How does a small protein hold on to a surface that offers greasy side chains, backbone hydrogen-bonding groups and a cluster of acids, all close together? Each asks for different chemistry, and one fold has to supply it. That is the problem posed by this site on deoxyribose-phosphate aldolase from a Verrucomicrobiota bacterium.

The target sequence is: MPYTPEAPLGSYIDHTNLRPNATAGDIEKLCTEAIEHQLFAVCLNGCWVQHAWNHLADTDISIATVVGFPLGASDSDSKRYETEVAVDNGANEIDMVMNLGGFIEGDHRYIVREIRDIIEGARRWAGESIIETGYFSDEQIVTA

We start from this 64-residue minibinder: SYRARIRARREELVRMFGGITPAEVDDAARSAEAYRSSPDIIRVQLVLRSDEVEYNLILRLPVQ

This is the structural model for those sequences.
């Protein structure tokens, strides 16, 4: 079998379950598979963050969660609180869905405030947590 | 290309994710969507699917 010089593939992988109907058993399977293959992270909805932490706390596997998912249309204070709860429960990454209406209207101050609130919420509890905002929000944080 | 990078790792994916065939990895690579999340990282949404199992993965591939 040819050997590749790159790092093991699992170290590049987030094992993801964002289904609204996921059960505790589904999350346990996700975590067990992540441990078995030494994956980089699991990605799941906020209600499962503490459950995943109970399975993963003694490992190097990161816990990523979503905020404002999927619509992005919740109030910015609600997203801030959602972030605070997730980080307190053990999340290492936050993927926020930005407010699309605000983005379309070019309301830059609202979007920057929304991103800033997520970052501040994450930092109050974590100190050293690694925080990423969602796919579109990572690029926006860099520009803001 | 990121699709070629995924196909180059086909045997690893089959070994890691039970119930998935090499052909199903190739199908997943064809359907994969990618975006740049930072100057250094491309994120690829990869769904490995068979009749009995489904795995939803995000690959964090270094930009080369």
């Amino acid at each position: 079998m040819p050997y590749t010089p790159e790092a093991p593939l699992g170290s590049y992988i987030d094992h993801t379950n964002l289904r609204p109907n996921a059960t505790a058993g589904d999350i346990e399977k996700l975590c067990t598979e992540a441990i078995e293959h030494q994956l980089f992270a699991v990605c799941l909805n906020g209600c499962w963050v503490q459950h995943a932490w109970n399975h993963l706390a003694d490992t190097d596997i990161s816990i990523a969660t979503v905020v404002g998912f999927p619509l992005g249309a919740s109030d910015s204070d609600s997203k801030r609180y959602e972030t605070e709860v997730a980080v307190d429960n053990g999340a290492n990454e936050i993927d926020m869905v930005m407010n699309l209406g605000g983005f379309i209207e070019g309301d830059h101050r609202y979007i920057v405030r929304e991103i800033r609130d997520i970052i501040e919420g994450a930092r109050r509890w974590a100190g050293e947590s690694i925080i990423e905002t969602g796919y579109f929000s990572d690029e926006q944080i860099v520009t803001a | 290309s990121y699709r070629a990078r995924i196909r180059a790792r086909r045997e690893e994916l089959v070994r890691m994710f039970g119930g998935i065939t090499p052909a199903e990895v190739d199908d997943a690579a064809r359907s994969a969507e990618a975006y740049r999340s930072s100057p250094d990282i491309i994120r690829v949404q990869l769904v490995l699917r068979s009749d009995e199992v489904e795995y939803n993965l995000i690959l964090r591939l270094p930009v080369q």

Nothing here is measured: the structures are predicted, and each effect on binding is a computational judgment of the modelled interface.

At the outset, the binder's first helix lies against target L9 and H37. Its third strand pairs with the backbone of target Y12, D14 and T16, while its R43 and R60 reach target acids. Mutations are always in the binder, and I'll label target residues as such. We build and judge each design on the best one so far, which I'll call the reference.

## Design 1: E11D and R15E

The complex between the target and the E11D, R15E variant is predicted to be about as tight as with the reference. Neither helix position makes a steady target contact before or after, which probably explains why a shorter acid and a reversed charge matter so little. We keep the starting design.

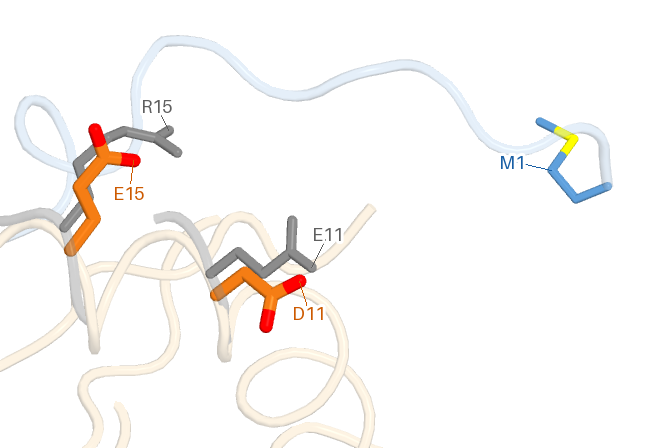
E11D and R15E near target M1, with old side chains in gray, new ones in orange and target residues in blue. Only one of the repeated predictions is pictured each time, with dashes for its possible hydrogen bonds; the description keeps to bonds found in a majority of the models.

## Design 2: R5M and R15E

The binder with R5M and R15E should bind the target more avidly than the reference. R5 had no steady partner, whereas methionine settles against target T4, P5 and L9; E15 only grazes target H37. The pose shifts, adding a hydrogen bond from R9 to the target P5 backbone, and contacts from M16 to target G10 and F17 to target L39.

A flexible, nonpolar side chain plausibly suits this patch, though we never see R5M alone. Both mutations go into the new reference.

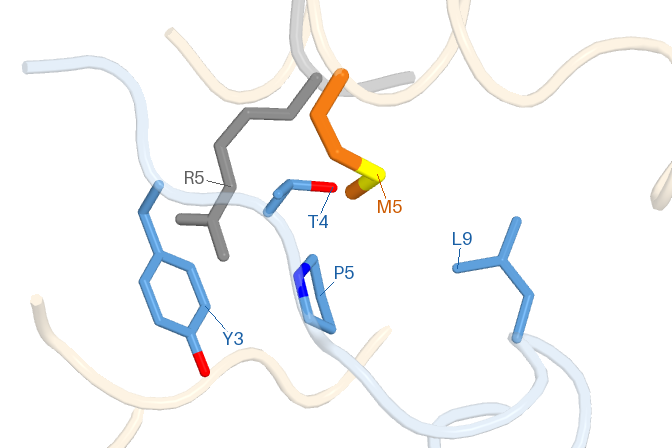
R5M beside target Y3, T4, P5 and L9.

## Design 3: M16E and N56D

Engineered into the reference, M16E and N56D sharply loosen predicted binding, and no reliable pose emerges. In the reference, helix residue M16 rests against target G10 and H37, and strand residue N56 pairs with target T16. Adding negative charge at these close contacts may be costly, but we can't separate the two effects.

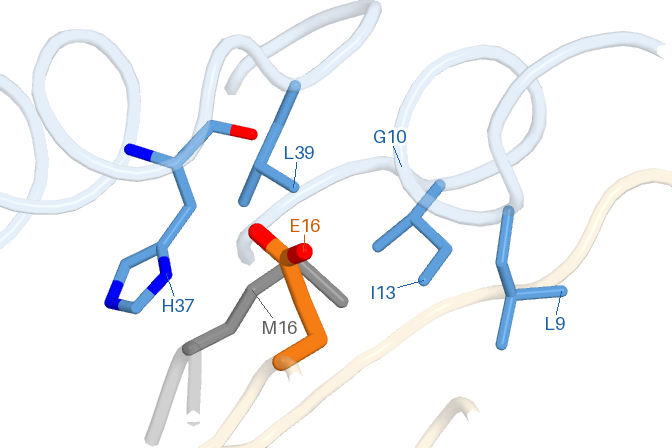
M16E with target L9, G10, I13, H37 and L39.

## Design 4: E12L and N56Y

The E12L, N56Y variant is predicted to form a far weaker complex than the reference, with no dependable pose. Leucine cannot reproduce a side-chain hydrogen bond from E12 to the target L9 backbone. Tyrosine could in principle keep the backbone pairing of N56 with target T16, but may fit poorly there.

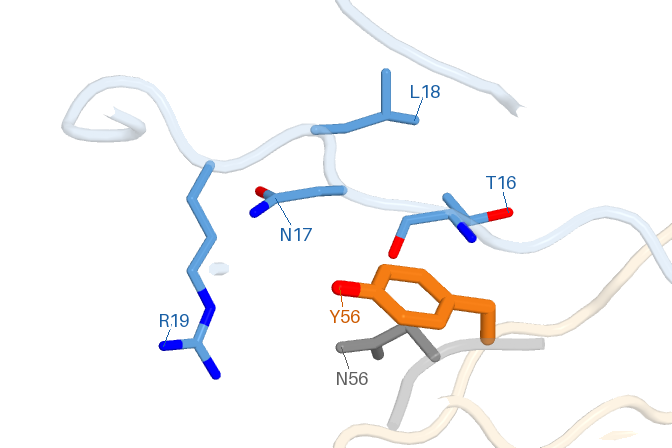
N56Y, laid onto the reference pose, near target T16, N17, L18 and R19.

## Design 5: R9L and E12D

With R9L and E12D, the binder should hold the target less avidly than the reference. The new leucine touches target Y3, P5 and L9, but gives up arginine's hydrogen bonds to the backbone of target P5 and A7. The shorter D12 loses its hydrogen bond and hardly reaches target L9, while M5 and F17 also shed contacts. Nonpolar packing apparently doesn't repay the lost polar anchoring.

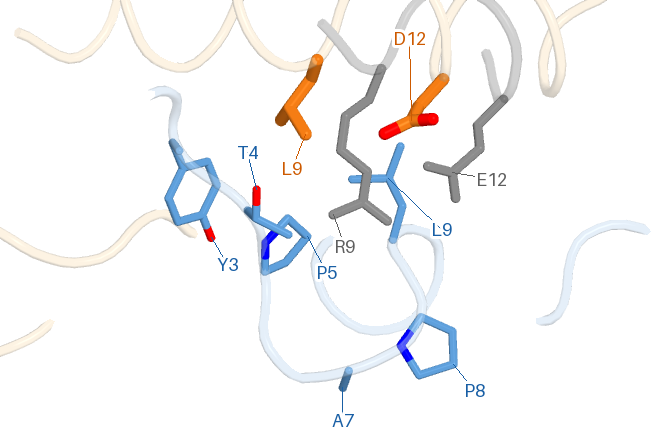
R9L and E12D along target Y3, T4, P5, A7, P8 and L9.

## Design 6: E12Y and R43N

Introducing E12Y and R43N greatly weakens predicted binding, and the binder can't be placed with confidence. A bulky ring replaces the glutamate beside target L9. On the second strand, a short, neutral amide replaces the arginine that forms salt bridges with target E93 and D95. Either change could be responsible.

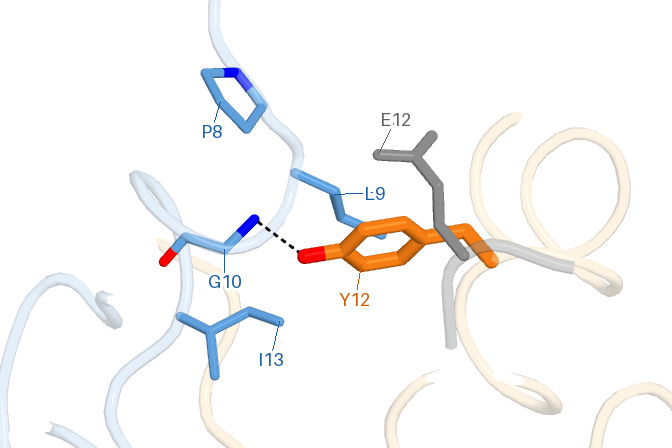
E12Y beside target P8, L9, G10 and I13.

## Design 7: M5P and R60W

The complex with the M5P, R60W variant is expected to be much looser than with the reference, and its pose is uncertain. Proline removes the methionine lying against target T4, P5 and L9, and may disturb the helix. R60 pairs with the target Y12 backbone, touches target F40 and forms salt bridges with target D14 and E93. Tryptophan has no charge to offer those acids.

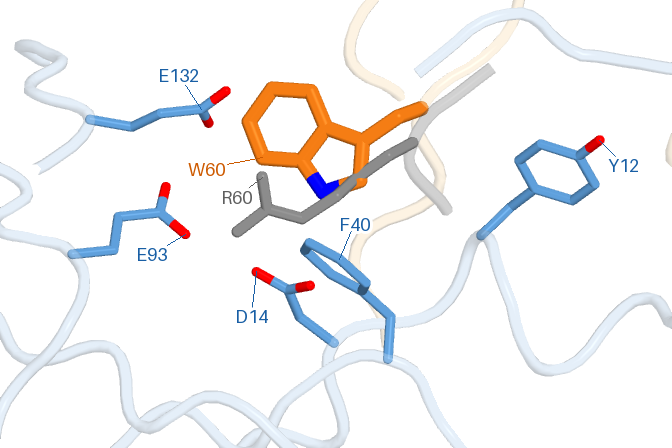
R60W among target Y12, D14, F40, E93 and E132.

## Design 8: E12W and E54D

The binder carrying E12W and E54D should bind far less avidly than the reference, and no convincing pose appears. Tryptophan crowds the spot beside target L9, while aspartate shortens the third-strand acid that reaches target R19. Every replacement of E12 so far accompanies a predicted loss, suggesting that its length and polarity both count, though each comes with another mutation.

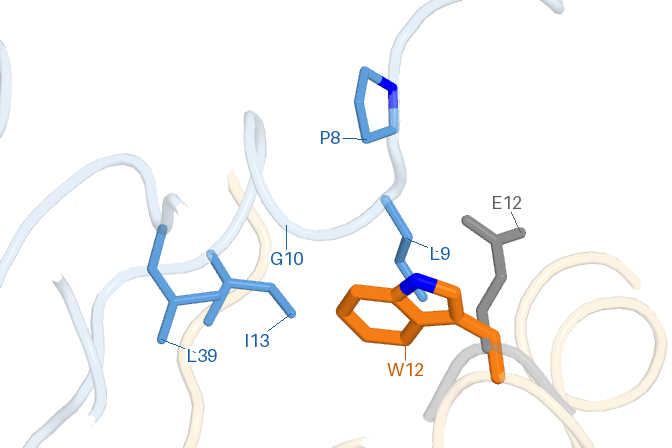
E12W near target P8, L9, G10, I13 and L39.

## Design 9: R43N and L59E

Built into the reference, R43N and L59E markedly loosen modelled binding. N43 loses the salt bridges to target E93 and D95. Strand residue L59 lay against target I13, but glutamate merely brushes target Y12. The pose shifts, and M5 and M16 lose contacts. Removing a positive charge and adding a negative one probably suits this acidic neighbourhood poorly.

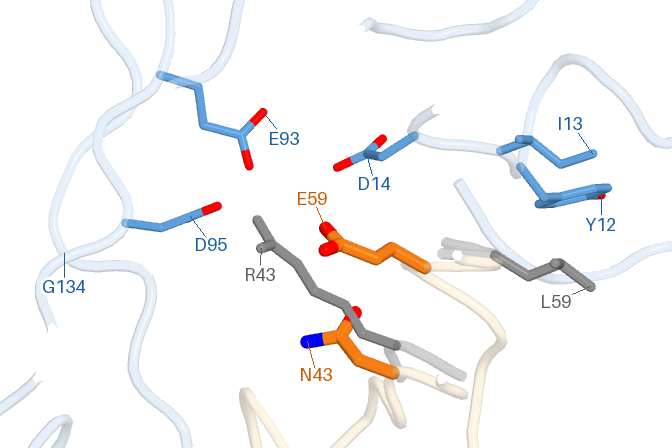
L59E and R43N with target Y12, I13, D14, E93, D95 and G134.

## Design 10: M16L and Y35F

The M16L, Y35F variant is predicted to bind less tightly than the reference. Leucine keeps the packing and backbone hydrogen bond with target H37, but loses target G10. On the first strand, phenylalanine keeps target F136 but loses target Q140. M5 also leaves target L9, and R43 leaves target D95. Branched leucine may fit less well than methionine, though the missing tyrosine hydroxyl could matter too.

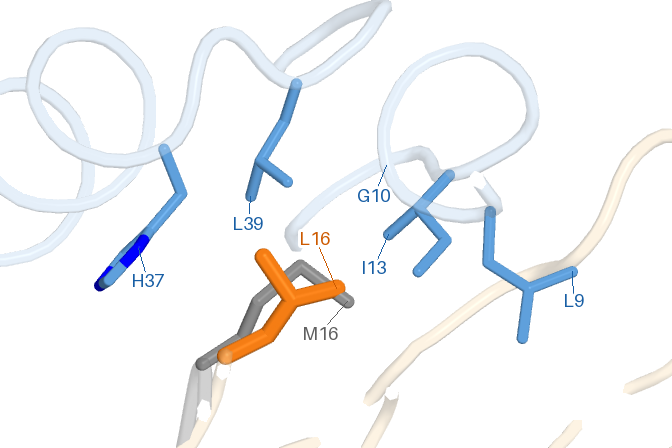
M16L with target L9, G10, I13, H37 and L39.

## Design 11: Y35R and Q45V

The binder with Y35R and Q45V should bind more avidly than the reference. Position 35 trades target F136 and Q140 for target D138. Positive charge may be welcome there, although no salt bridge is seen. Valine gives up a faint contact with target Q140, and might instead steady the second strand, since β-branched residues favor strands. The contacts don't settle which matters, and both mutations carry forward.

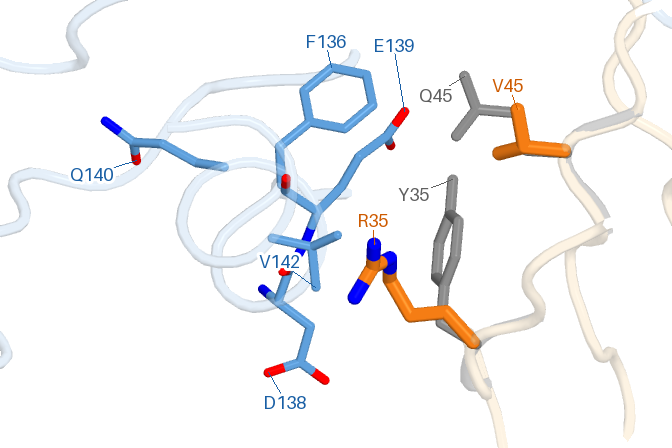
Y35R and Q45V near target F136, D138, E139, Q140 and V142.

## Design 12: L61D and V63P

Added to the reference, L61D and V63P tighten predicted binding. Both sit in the binder's tail. L61 lay against target Y12, whereas aspartate lightly touches target M1, P2 and Y3. V63 had no steady partner, but proline rests against target Y3, a familiar pairing of proline with an aromatic ring.

The pose shifts: R9 gains a hydrogen bond to target Y3, M16 meets target L9, and I58 meets target D14, while M5 leaves target T4, P5 and L9. Engaging target Y3 may outweigh those losses. This pair joins the reference.

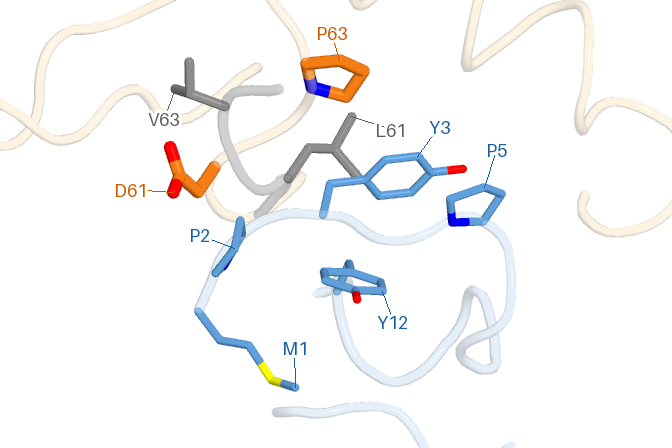
L61D and V63P with target M1, P2, Y3, P5 and Y12.

## Design 13: L57I and P63K

The complex with the L57I, P63K variant is computed to be far weaker than with the reference. Strand residue L57 spans target I13 and H15, while isoleucine keeps only I13. Lysine abandons the proline's contact with target Y3, and R9 loses its bond to the target P5 backbone. M16 and R43 gain contacts, apparently too little to offset the lost packing.

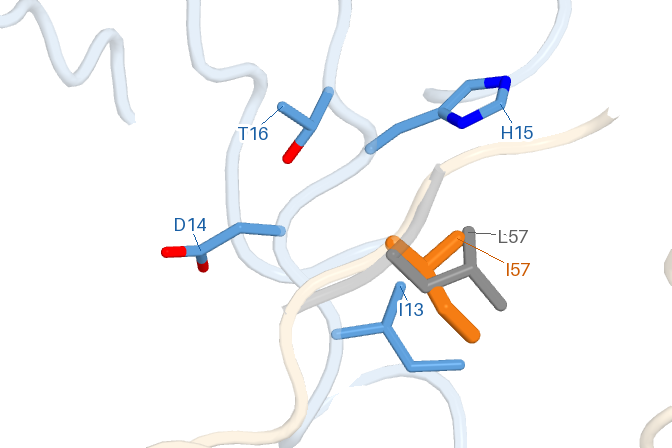
L57I along target I13, D14, H15 and T16.

## Design 14: L13M and S37G

With L13M and S37G, the binder should be much less avid than the reference. Methionine touches target L9 as leucine did, and glycine, like serine, only skims the target loop around G134. R9 loses its bond to target Y3, while F17 and I41 gain contacts. These small changes don't explain so large a drop; glycine may loosen the first strand.

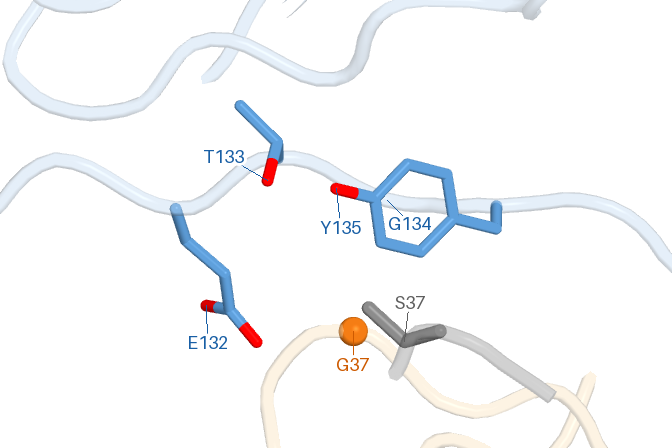
S37G beside target E132, T133, G134 and Y135.

## Design 15: R43K and P62S

Placed in the reference, R43K and P62S substantially weaken predicted binding. Lysine still forms salt bridges, with target E93 and D95 in place of E132. Serine grazes target S11 and Y12, where proline had no steady contact, and neighbouring P63 moves from target Y3 to A7 and Y12. Perhaps P62 holds the tail in shape, or perhaps lysine is an imperfect substitute for arginine.

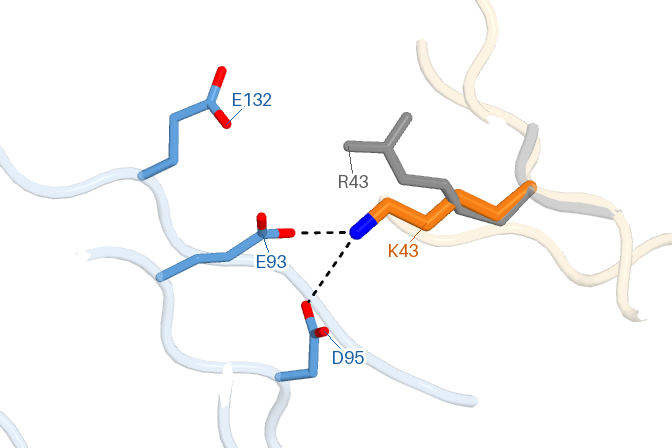
R43K facing target E93, D95 and E132.

## Design 16: M16L and I58V

The M16L, I58V variant is expected to form a much looser complex than the reference, without a trustworthy pose. M16 now lies against target L9 and H37, and I58 both pairs with and rests against target D14. Both substitutions look conservative, yet shorter reach may spoil the fit. This echoes the earlier M16L design, again without isolating it.

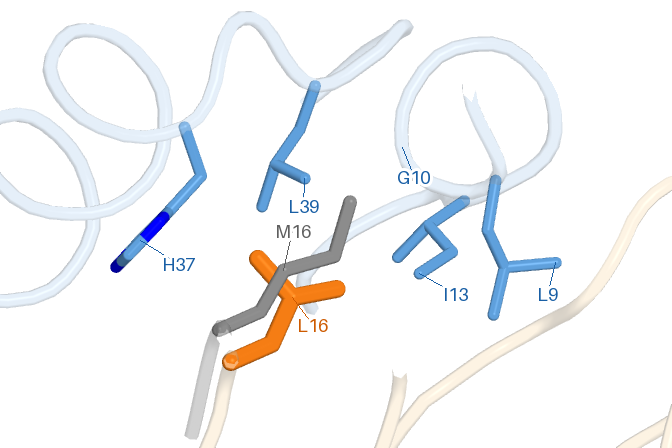
M16L among target L9, G10, I13, H37 and L39.

## Design 17: R9V and M16S

The binder bearing R9V and M16S should bind far less avidly than the reference, and its placement is unresolved. Valine cannot make arginine's hydrogen bonds to target Y3, P5 and A7, and serine offers little surface to target L9 and H37. Both also favor helices less, so contacts and fold may suffer together.

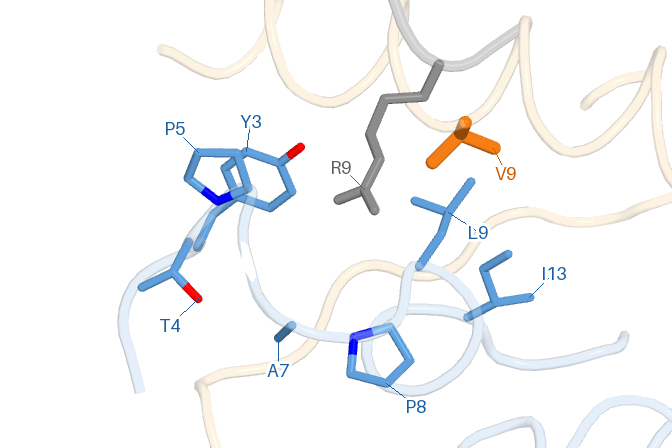
R9V, laid onto the reference pose, near target Y3, T4, P5, A7, P8, L9 and I13.

## Design 18: R36F and L59F

Engineered into the reference, R36F and L59F strongly loosen predicted binding. On the first strand, phenylalanine skims target Y135, F136 and S137, where arginine skimmed target Y135, Q140 and I141. F59 sits more firmly against target I13 than leucine did, and R35 gains target F136. The contacts don't account for the loss, so we keep the reference.

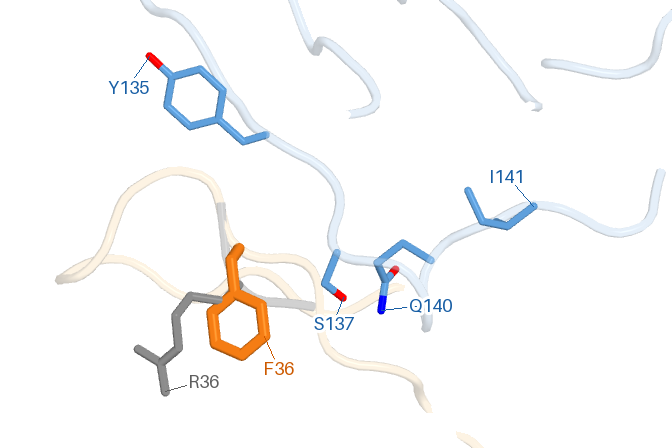
R36F near target Y135, S137, Q140 and I141.

## What this target wants

The best design overall is design 12, carrying R5M, R15E, Y35R, Q45V, L61D and V63P. It is predicted to bind far better than the start, with a confidently modelled interface.

Its sequence is: SYRAMIRARREELVEMFGGITPAEVDDAARSAEARRSSPDIIRVVLVLRSDEVEYNLILRDPPQ

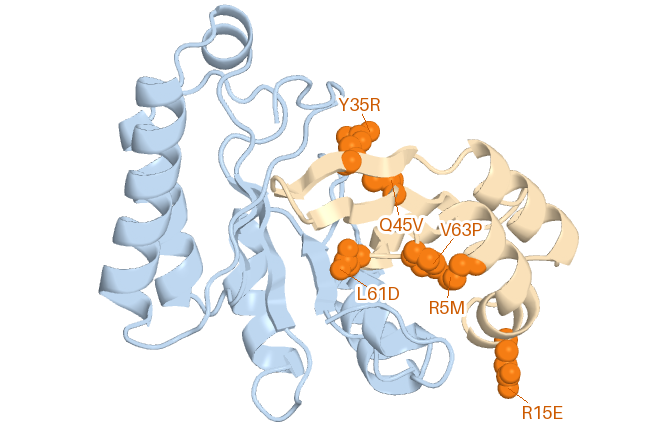
The final complex, with the target pale blue, the binder pale orange and side chains that differ from the start as orange spheres.

Since the mutations come in pairs, these preferences are inferences. On the helix, the predictions favor arginine at 9 to hydrogen-bond with target Y3, P5 and A7, and glutamate at 12, leucine at 13 and methionine at 16 around target L9, with M16 also reaching target H37. Nonpolar M5 and P63 both meet target Y3.

Along the third strand, they favor keeping N56, I58 and R60 paired with the target backbone, and leucine at 57 against target I13 and H15. Arginines at 43 and 60 answer the acidic cluster of target D14, E93 and E132.

They disfavor removing those positive charges, putting acids at 16, 56 or 59, and placing large rings at 12, 56 or 60. Even conservative swaps at the core contacts deserve caution, since the predicted gains all come from changes around the edges of the interface.